Designing a minibinder against a ribosomal subunit interface protein

The target is a ribosomal subunit interface protein from Flavobacteriaceae, or possibly one domain of it. Its site is a face of β-strands with adjoining loops, mixing hydrophobic, polar and charged side chains.

Target sequence: MKVNVQTPGFDADIKLVNFIEKKLNKLEQFYDKIIFADVFLKIENNSEPAKKTVEILLSIPKGDLMVKKDCVKFEVGVDECVQTLQRQLKKRKEKQRAHI

Starting binder, 79 residues: MSELERLVEMMRRDESAKSRIRFALIRFFRVRVSGMSPEEMVRKLAEKARENPEKYRELKRYFGPKAKKLIRTLDAYIQ

Structure prediction before any mutation:
């Protein structure tokens, strides 16, 4: 699937971008009709330590899934978002099987 | 070239710009974008921004400084 990583206000390390792409592409194992994933990483410098946020929009037929996690480390926030999306995708797939 | 045409071309050539427009519609304005062309997305975003200028200001702050060109073109179209 196409993964787009946006970093408003900073530049992400290529290792982080590759990590995100790898984790999101694994979601195709649970749902094969994912159209795209849009990832927004933010650092908010109004606290110490600075607050980090991961927002992921996942597009599938008949809708979109959105998750947001506040985190100290982007990799942790991404893993949590992916776990949440995985659960949501499994629920969406079971609902489709149950004839809705 | 019109501002609408500039925005559509930006979306066609720059996946980052397309991603931001989609995210804005879904996240800030709760608009479904499935099946919309780039032109339809831009027109809908402008409609929603005119209806809610404060939410449009919030969206612009969310996009941050890397989106300056996109924001300036959007501002010119929305006026």

All structures and binding outcomes here are computed, not measured. Substitutions are always in the binder, and each design is compared with the parent, the best design so far.

1. Q: R22K and R27K alter helix 2, where Arg22 and Arg27 form salt bridges with target Asp38 and Glu55, respectively. F63H replaces a helix 4 residue that grazes target Pro8. Where does this design stand against the parent in predicted binding? A: Behind it. No reliable binding pose emerges. Lysine keeps the charge, so arginine's reach may matter, but F63H could also be responsible.

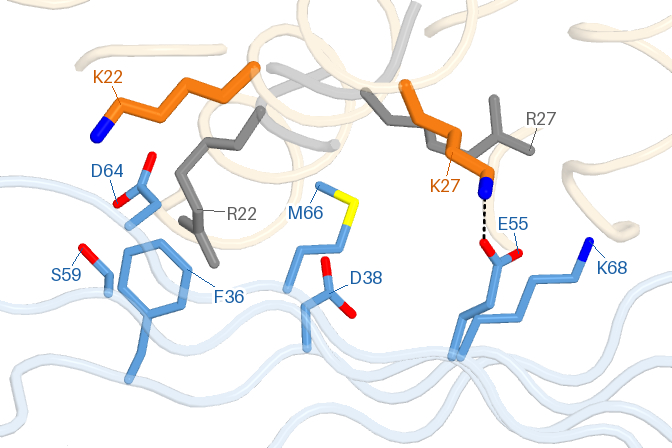
R22K and R27K, with old side chains gray, new ones orange, and target residues, including Asp38 and Glu55, blue. Throughout, dashed lines are the polar contacts of just the one model drawn; only those that persist from model to model count as bonds in the text.

2. Q: Tyr62, in binder helix 4, lies against target Phe40, Lys42 and Glu55, hydrogen-bonding to Glu55 and, through its backbone, to Lys42. True or false: Y62H costs some predicted binding. A: True, modelled binding is lost. The new contacts are uncertain, but histidine may be too short to supply both packing and hydrogen bonding.

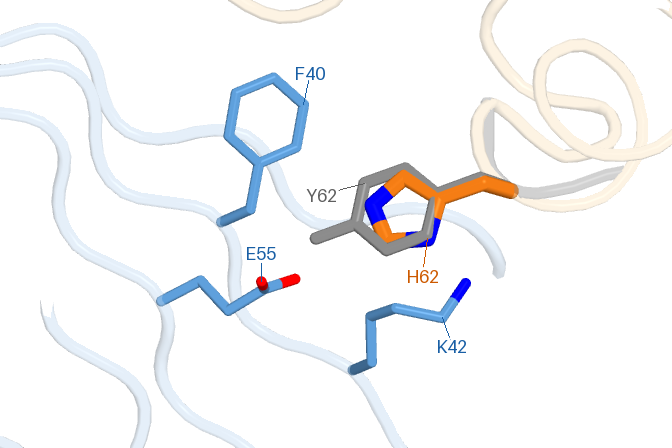
Y62H overlaid on the parent's pose, with target Phe40, Lys42 and Glu55.

3. Q: Y62I trades the same ring, beside target Phe40, for a branched hydrocarbon. Is predicted binding increased, decreased or unchanged? A: Decreased. The binder cannot be placed reliably, and hydrophobicity alone seems insufficient here.

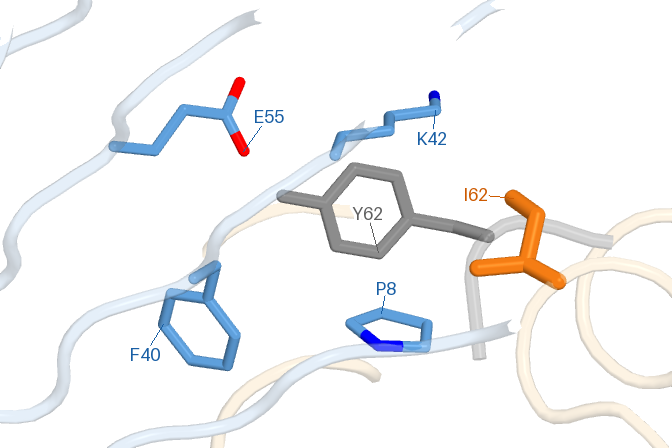
Y62I with target Pro8, Phe40, Lys42 and Glu55.

4. Q: Binder loop residue Lys66 forms a salt bridge with target Asp11 and hydrogen bonds to Thr7's side chain and the backbones of Thr7 and Phe10. Does K66Y leave predicted affinity intact? A: No, it drops. The pose is uncertain; tyrosine probably cannot replace an ammonium group serving several partners.

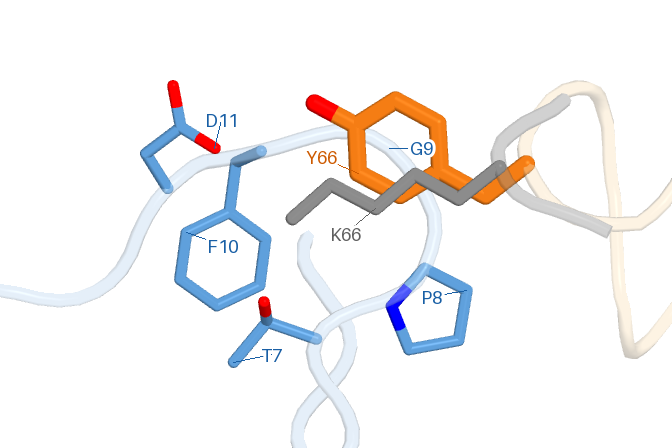
K66Y with target Thr7, Phe10 and Asp11.

5. Q: K66G removes the side chain that reaches target Thr7, Phe10 and Asp11. Does it strengthen or weaken the modelled complex? A: It weakens it. No dependable arrangement emerges, perhaps because glycine adds flexibility while offering that target loop nothing.

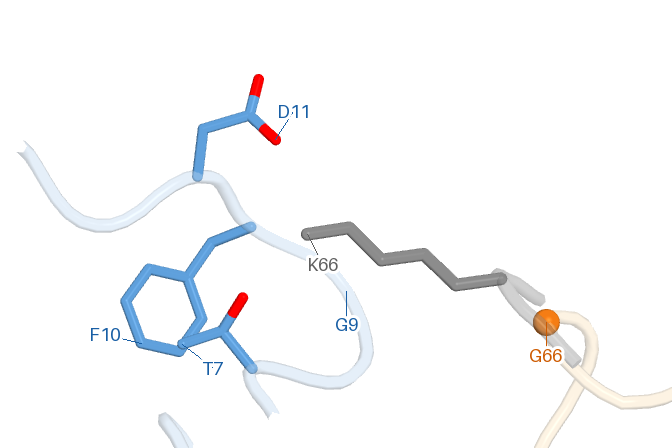
K66G with target Thr7, Gly9, Phe10 and Asp11.

6. Q: K66L puts a nonpolar chain in place of the lysine paired with target Asp11. Where does predicted binding stand? A: Behind the parent's, with contacts unresolved. Taken together, tyrosine, glycine and leucine suggest that lysine's charged, hydrogen-donating tip is what counts.

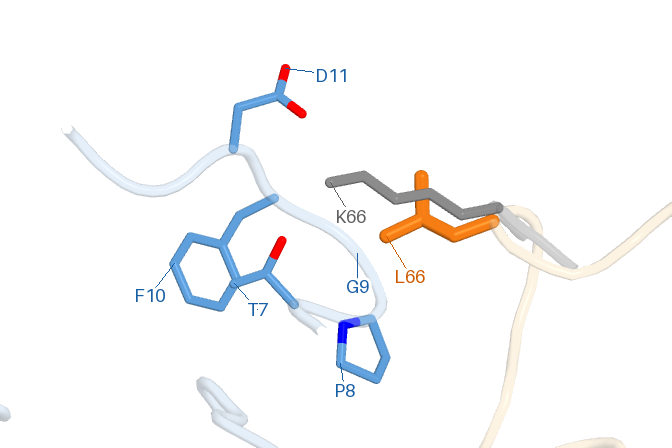
K66L overlaid on the parent's pose, with target Thr7, Phe10 and Asp11.

7. Q: In binder helix 2, Ser19 hydrogen-bonds to target Asp38, Arg20 meets target Gln6 and Phe40, and Arg22 meets target Phe36 and Asp38. True or false: S19H, R20S and R22Y together cost predicted binding. A: True. The geometry is uncertain. Removing positive charge near Asp38 may hurt, though no substitution is isolated.

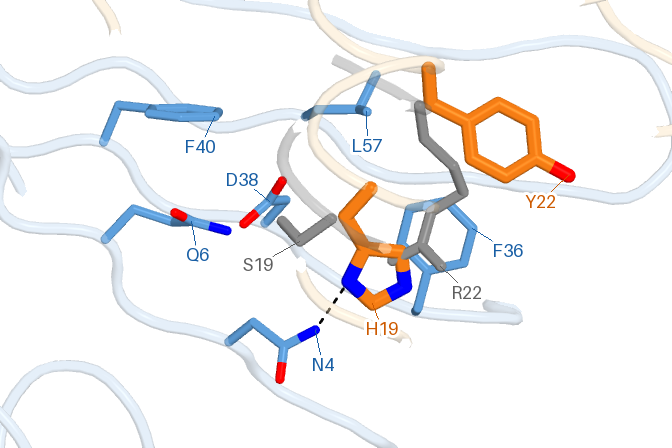
S19H and R22Y with target Gln6, Phe36, Asp38 and Phe40.

8. Q: R27Y replaces the arginine touching target Glu55 and Met66, close to the like-charged Lys68. A49L alters a helix 3 position without lasting target contact, and F63L one that brushes target Pro8. How would you classify the effect on predicted binding? A: Decreased. Without a trustworthy pose, one can only suggest that losing the salt bridge outweighs any relief from repulsion; the other substitutions may contribute.

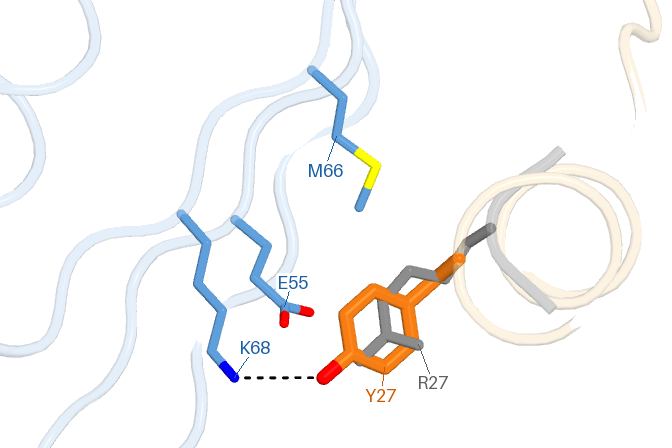
R27Y with target Glu55, Met66 and Lys68.

9. Q: E15T (helix 2), R27V and K66H replace the salt-bridge partners of target Lys2, Glu55 and Asp11, respectively. Does predicted affinity stay intact? A: No, it falls. The binder finds no clear placement. Lost charge pairing is a plausible cause, but the blame cannot be apportioned.

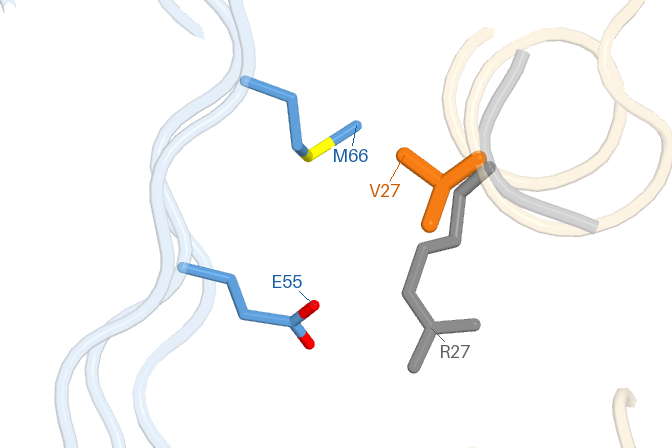
R27V overlaid on the parent's pose, with target Glu55 and Met66.

10. Q: S19A and R22G replace the residues bonded to target Asp38, while Y62M replaces the ring against target Phe40. Do they strengthen or weaken the modelled complex? A: They weaken it. The pose is unreliable. The result fits the earlier Tyr62 substitutions, although leaving Asp38 unpartnered could also matter.

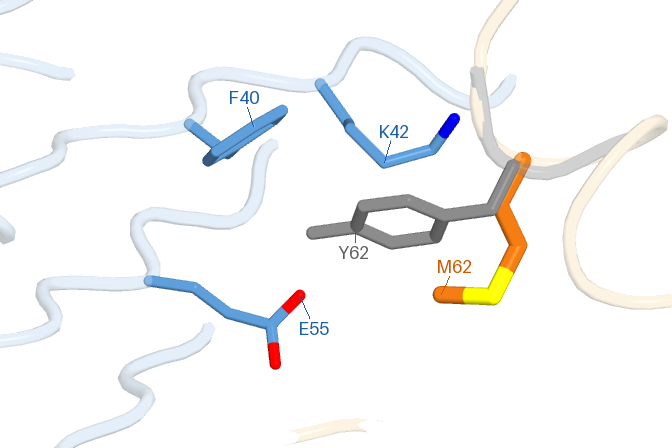
Y62M overlaid on the parent's pose, with target Phe40, Lys42 and Glu55.

11. Q: I26K changes a helix 2 residue resting on target Leu57. It comes with E9D (helix 1) and M41L (helix 3), at positions lacking stable target contacts. Where does this design stand in predicted binding? A: Behind the parent, which is still the starting binder. No dependable contacts are available to explain why.

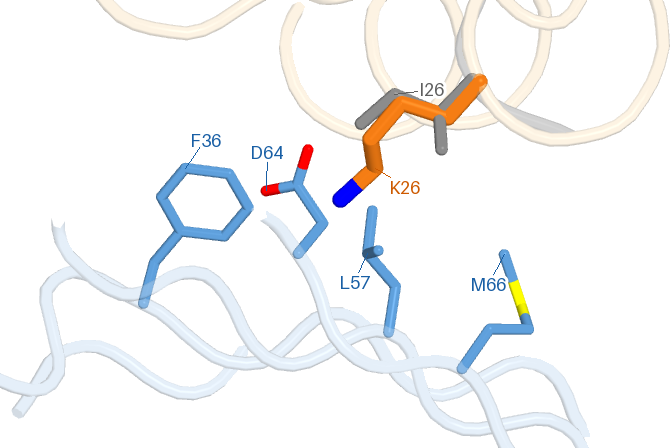
I26K overlaid on the parent's pose, with target Leu57, Asp64 and Met66.

12. Q: True or false: I26K alone, replacing the isoleucine on target Leu57, costs predicted binding. A: False; modelled binding improves greatly, and this design becomes the parent. Lys26 still touches Leu57 and adds a salt bridge to target Asp64. In a nearby binder loop, Val33's backbone now hydrogen-bonds to Asp64, while Ser34 bonds to the backbone of target Ile60 and touches Gly63. Binder Pro65 loses contact with target Gly9. Lysine probably suits this boundary by laying its hydrocarbon stem on leucine and offering its tip to aspartate. The comparison implies that E9D, M41L or both masked the benefit in design 11.

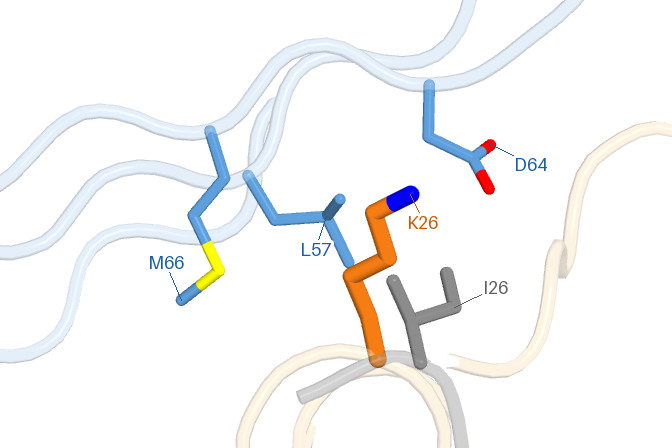
I26K with target Leu57, Asp64 and Met66.

13. Q: Phe23, in binder helix 2, nestles among target Phe40, Glu55, Leu57 and Met66. Classify the effect of F23H on predicted binding. A: Sharply decreased. No credible pose remains, probably because a smaller, polar ring suits this largely hydrophobic patch poorly.

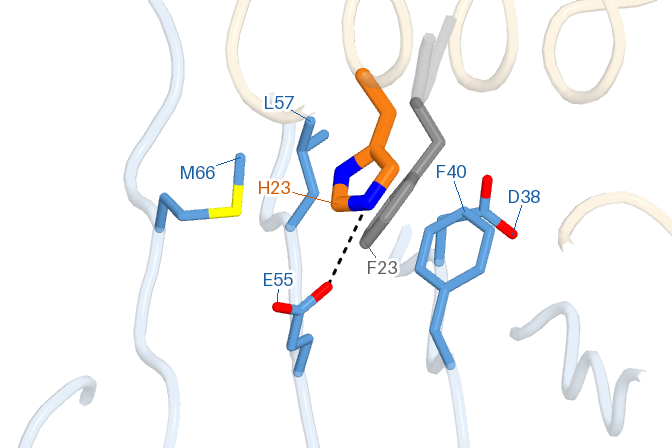
F23H with target Phe40, Glu55, Leu57 and Met66.

14. Q: R32A shortens a loop arginine hydrogen-bonded to the backbone of target Pro61. K55A and R57E change helix 4 positions with no persistent target contact. Do they leave predicted affinity as it was? A: No, it increases, and all three join I26K in the parent. Ala32 only grazes target Asp64, binder Arg22 gains packing against target Asp38, and Lys26 loses its salt bridge. These contacts do not readily explain the gain. Lowering the binder's positive charge may help, but no substitution can be credited alone.

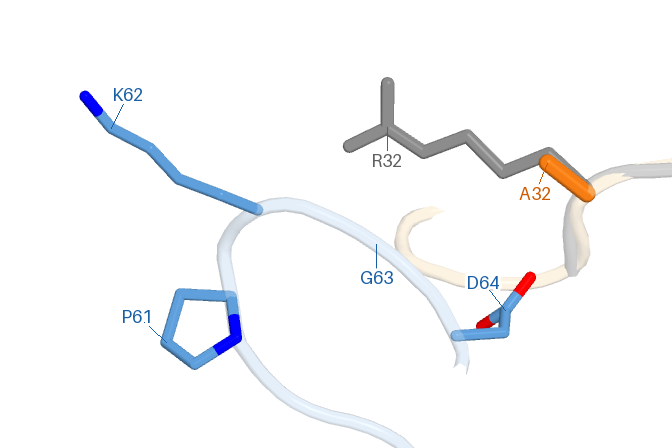
R32A with target Pro61, Lys62, Gly63 and Asp64.

15. Q: S16Q changes a helix 2 serine hydrogen-bonded to target Gln6, R27L replaces the arginine on target Glu55 and Met66, and R61Y changes a helix 4 residue skimming target Lys42. Is the modelled complex strengthened or weakened? A: Greatly weakened, with no settled pose. Every design replacing Arg27 fares worse, suggesting that its salt bridge matters, although each carries other substitutions.

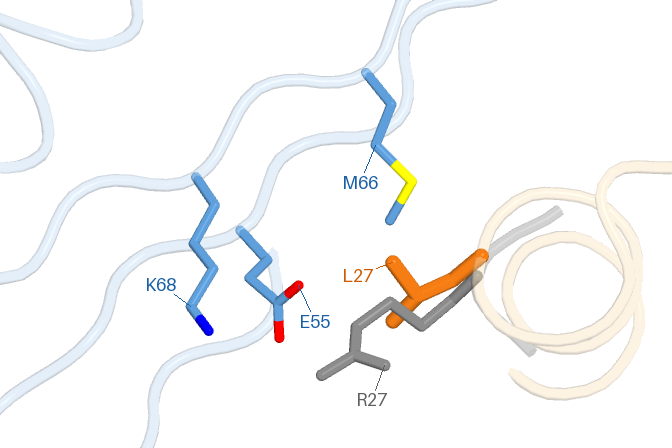
R27L overlaid on the parent's pose, with target Glu55, Met66 and Lys68.

16. Q: K26R replaces the lysine lying on target Leu57, Asp64 and Met66. V33A trims the loop residue whose backbone bonds to Asp64, and Y62F removes the hydroxyl from the tyrosine bonded to target Glu55. Where does predicted binding stand? A: Behind the parent's. Arg26 keeps the packing and restores the Asp64 salt bridge, but Ala33 loses its hold, binder Ser34 releases target Ile60 and Gly63, and binder Arg22 loses its packing on target Asp38. Phe62 still packs but hydrogen-bonds to neither Glu55 nor Lys42. The lost hydrogen bonds plausibly outweigh the salt bridge, though the substitutions' effects cannot be separated.

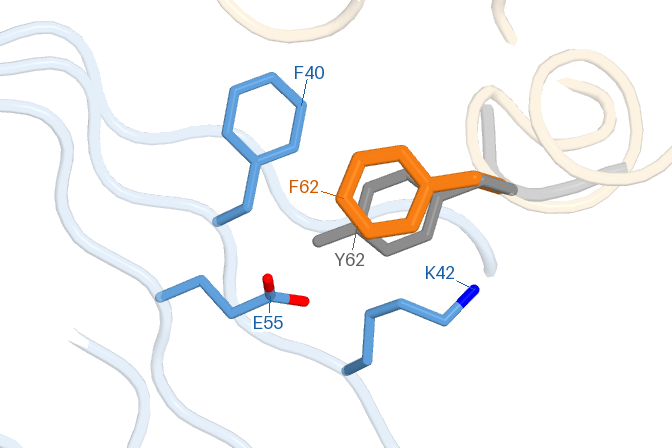
Y62F with target Phe40, Lys42 and Glu55.

The best overall is design 14, carrying I26K, R32A, K55A and R57E. It is predicted to bind far better than the starting binder, through a confidently modelled interface.

Final sequence: MSELERLVEMMRRDESAKSRIRFALKRFFRVAVSGMSPEEMVRKLAEKARENPEAYEELKRYFGPKAKKLIRTLDAYIQ

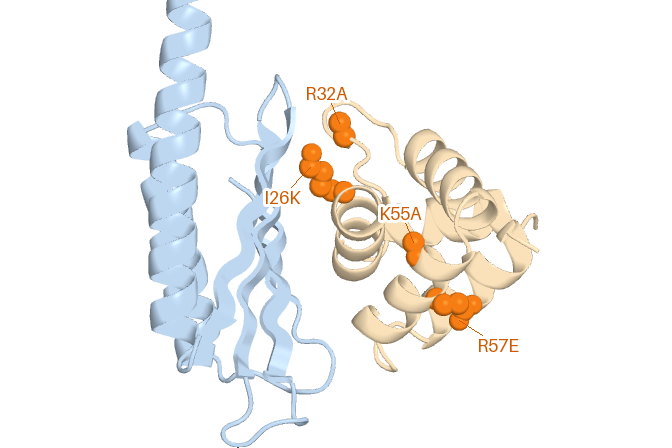
The final complex, with the target pale blue, the binder pale orange, and side chains that differ from the start as orange spheres.

The predictions favor a hydrophobic ring at binder position 23, over target Phe40 and Met66, and lysine at 26, spanning target Leu57 and Asp64 with or without a salt bridge. They also favor tyrosine at 62, combining packing with a hydrogen bond to target Glu55, and lysine at 66, engaging target Thr7, Phe10 and Asp11. Single substitutions support each of these choices.

Less directly, the predictions favor keeping binder Glu15, Arg22 and Arg27 opposite target Lys2, Asp38 and Glu55, hydrogen-bonding side chains at binder positions 16, 19 and 20, and the binder's Val33–Ser34 loop against the target. Lower positive charge away from the interface may also help. The changes to avoid are making position 23 polar, replacing Tyr62, removing the charge at 66, and assuming that conservative substitutions outside the interface are harmless.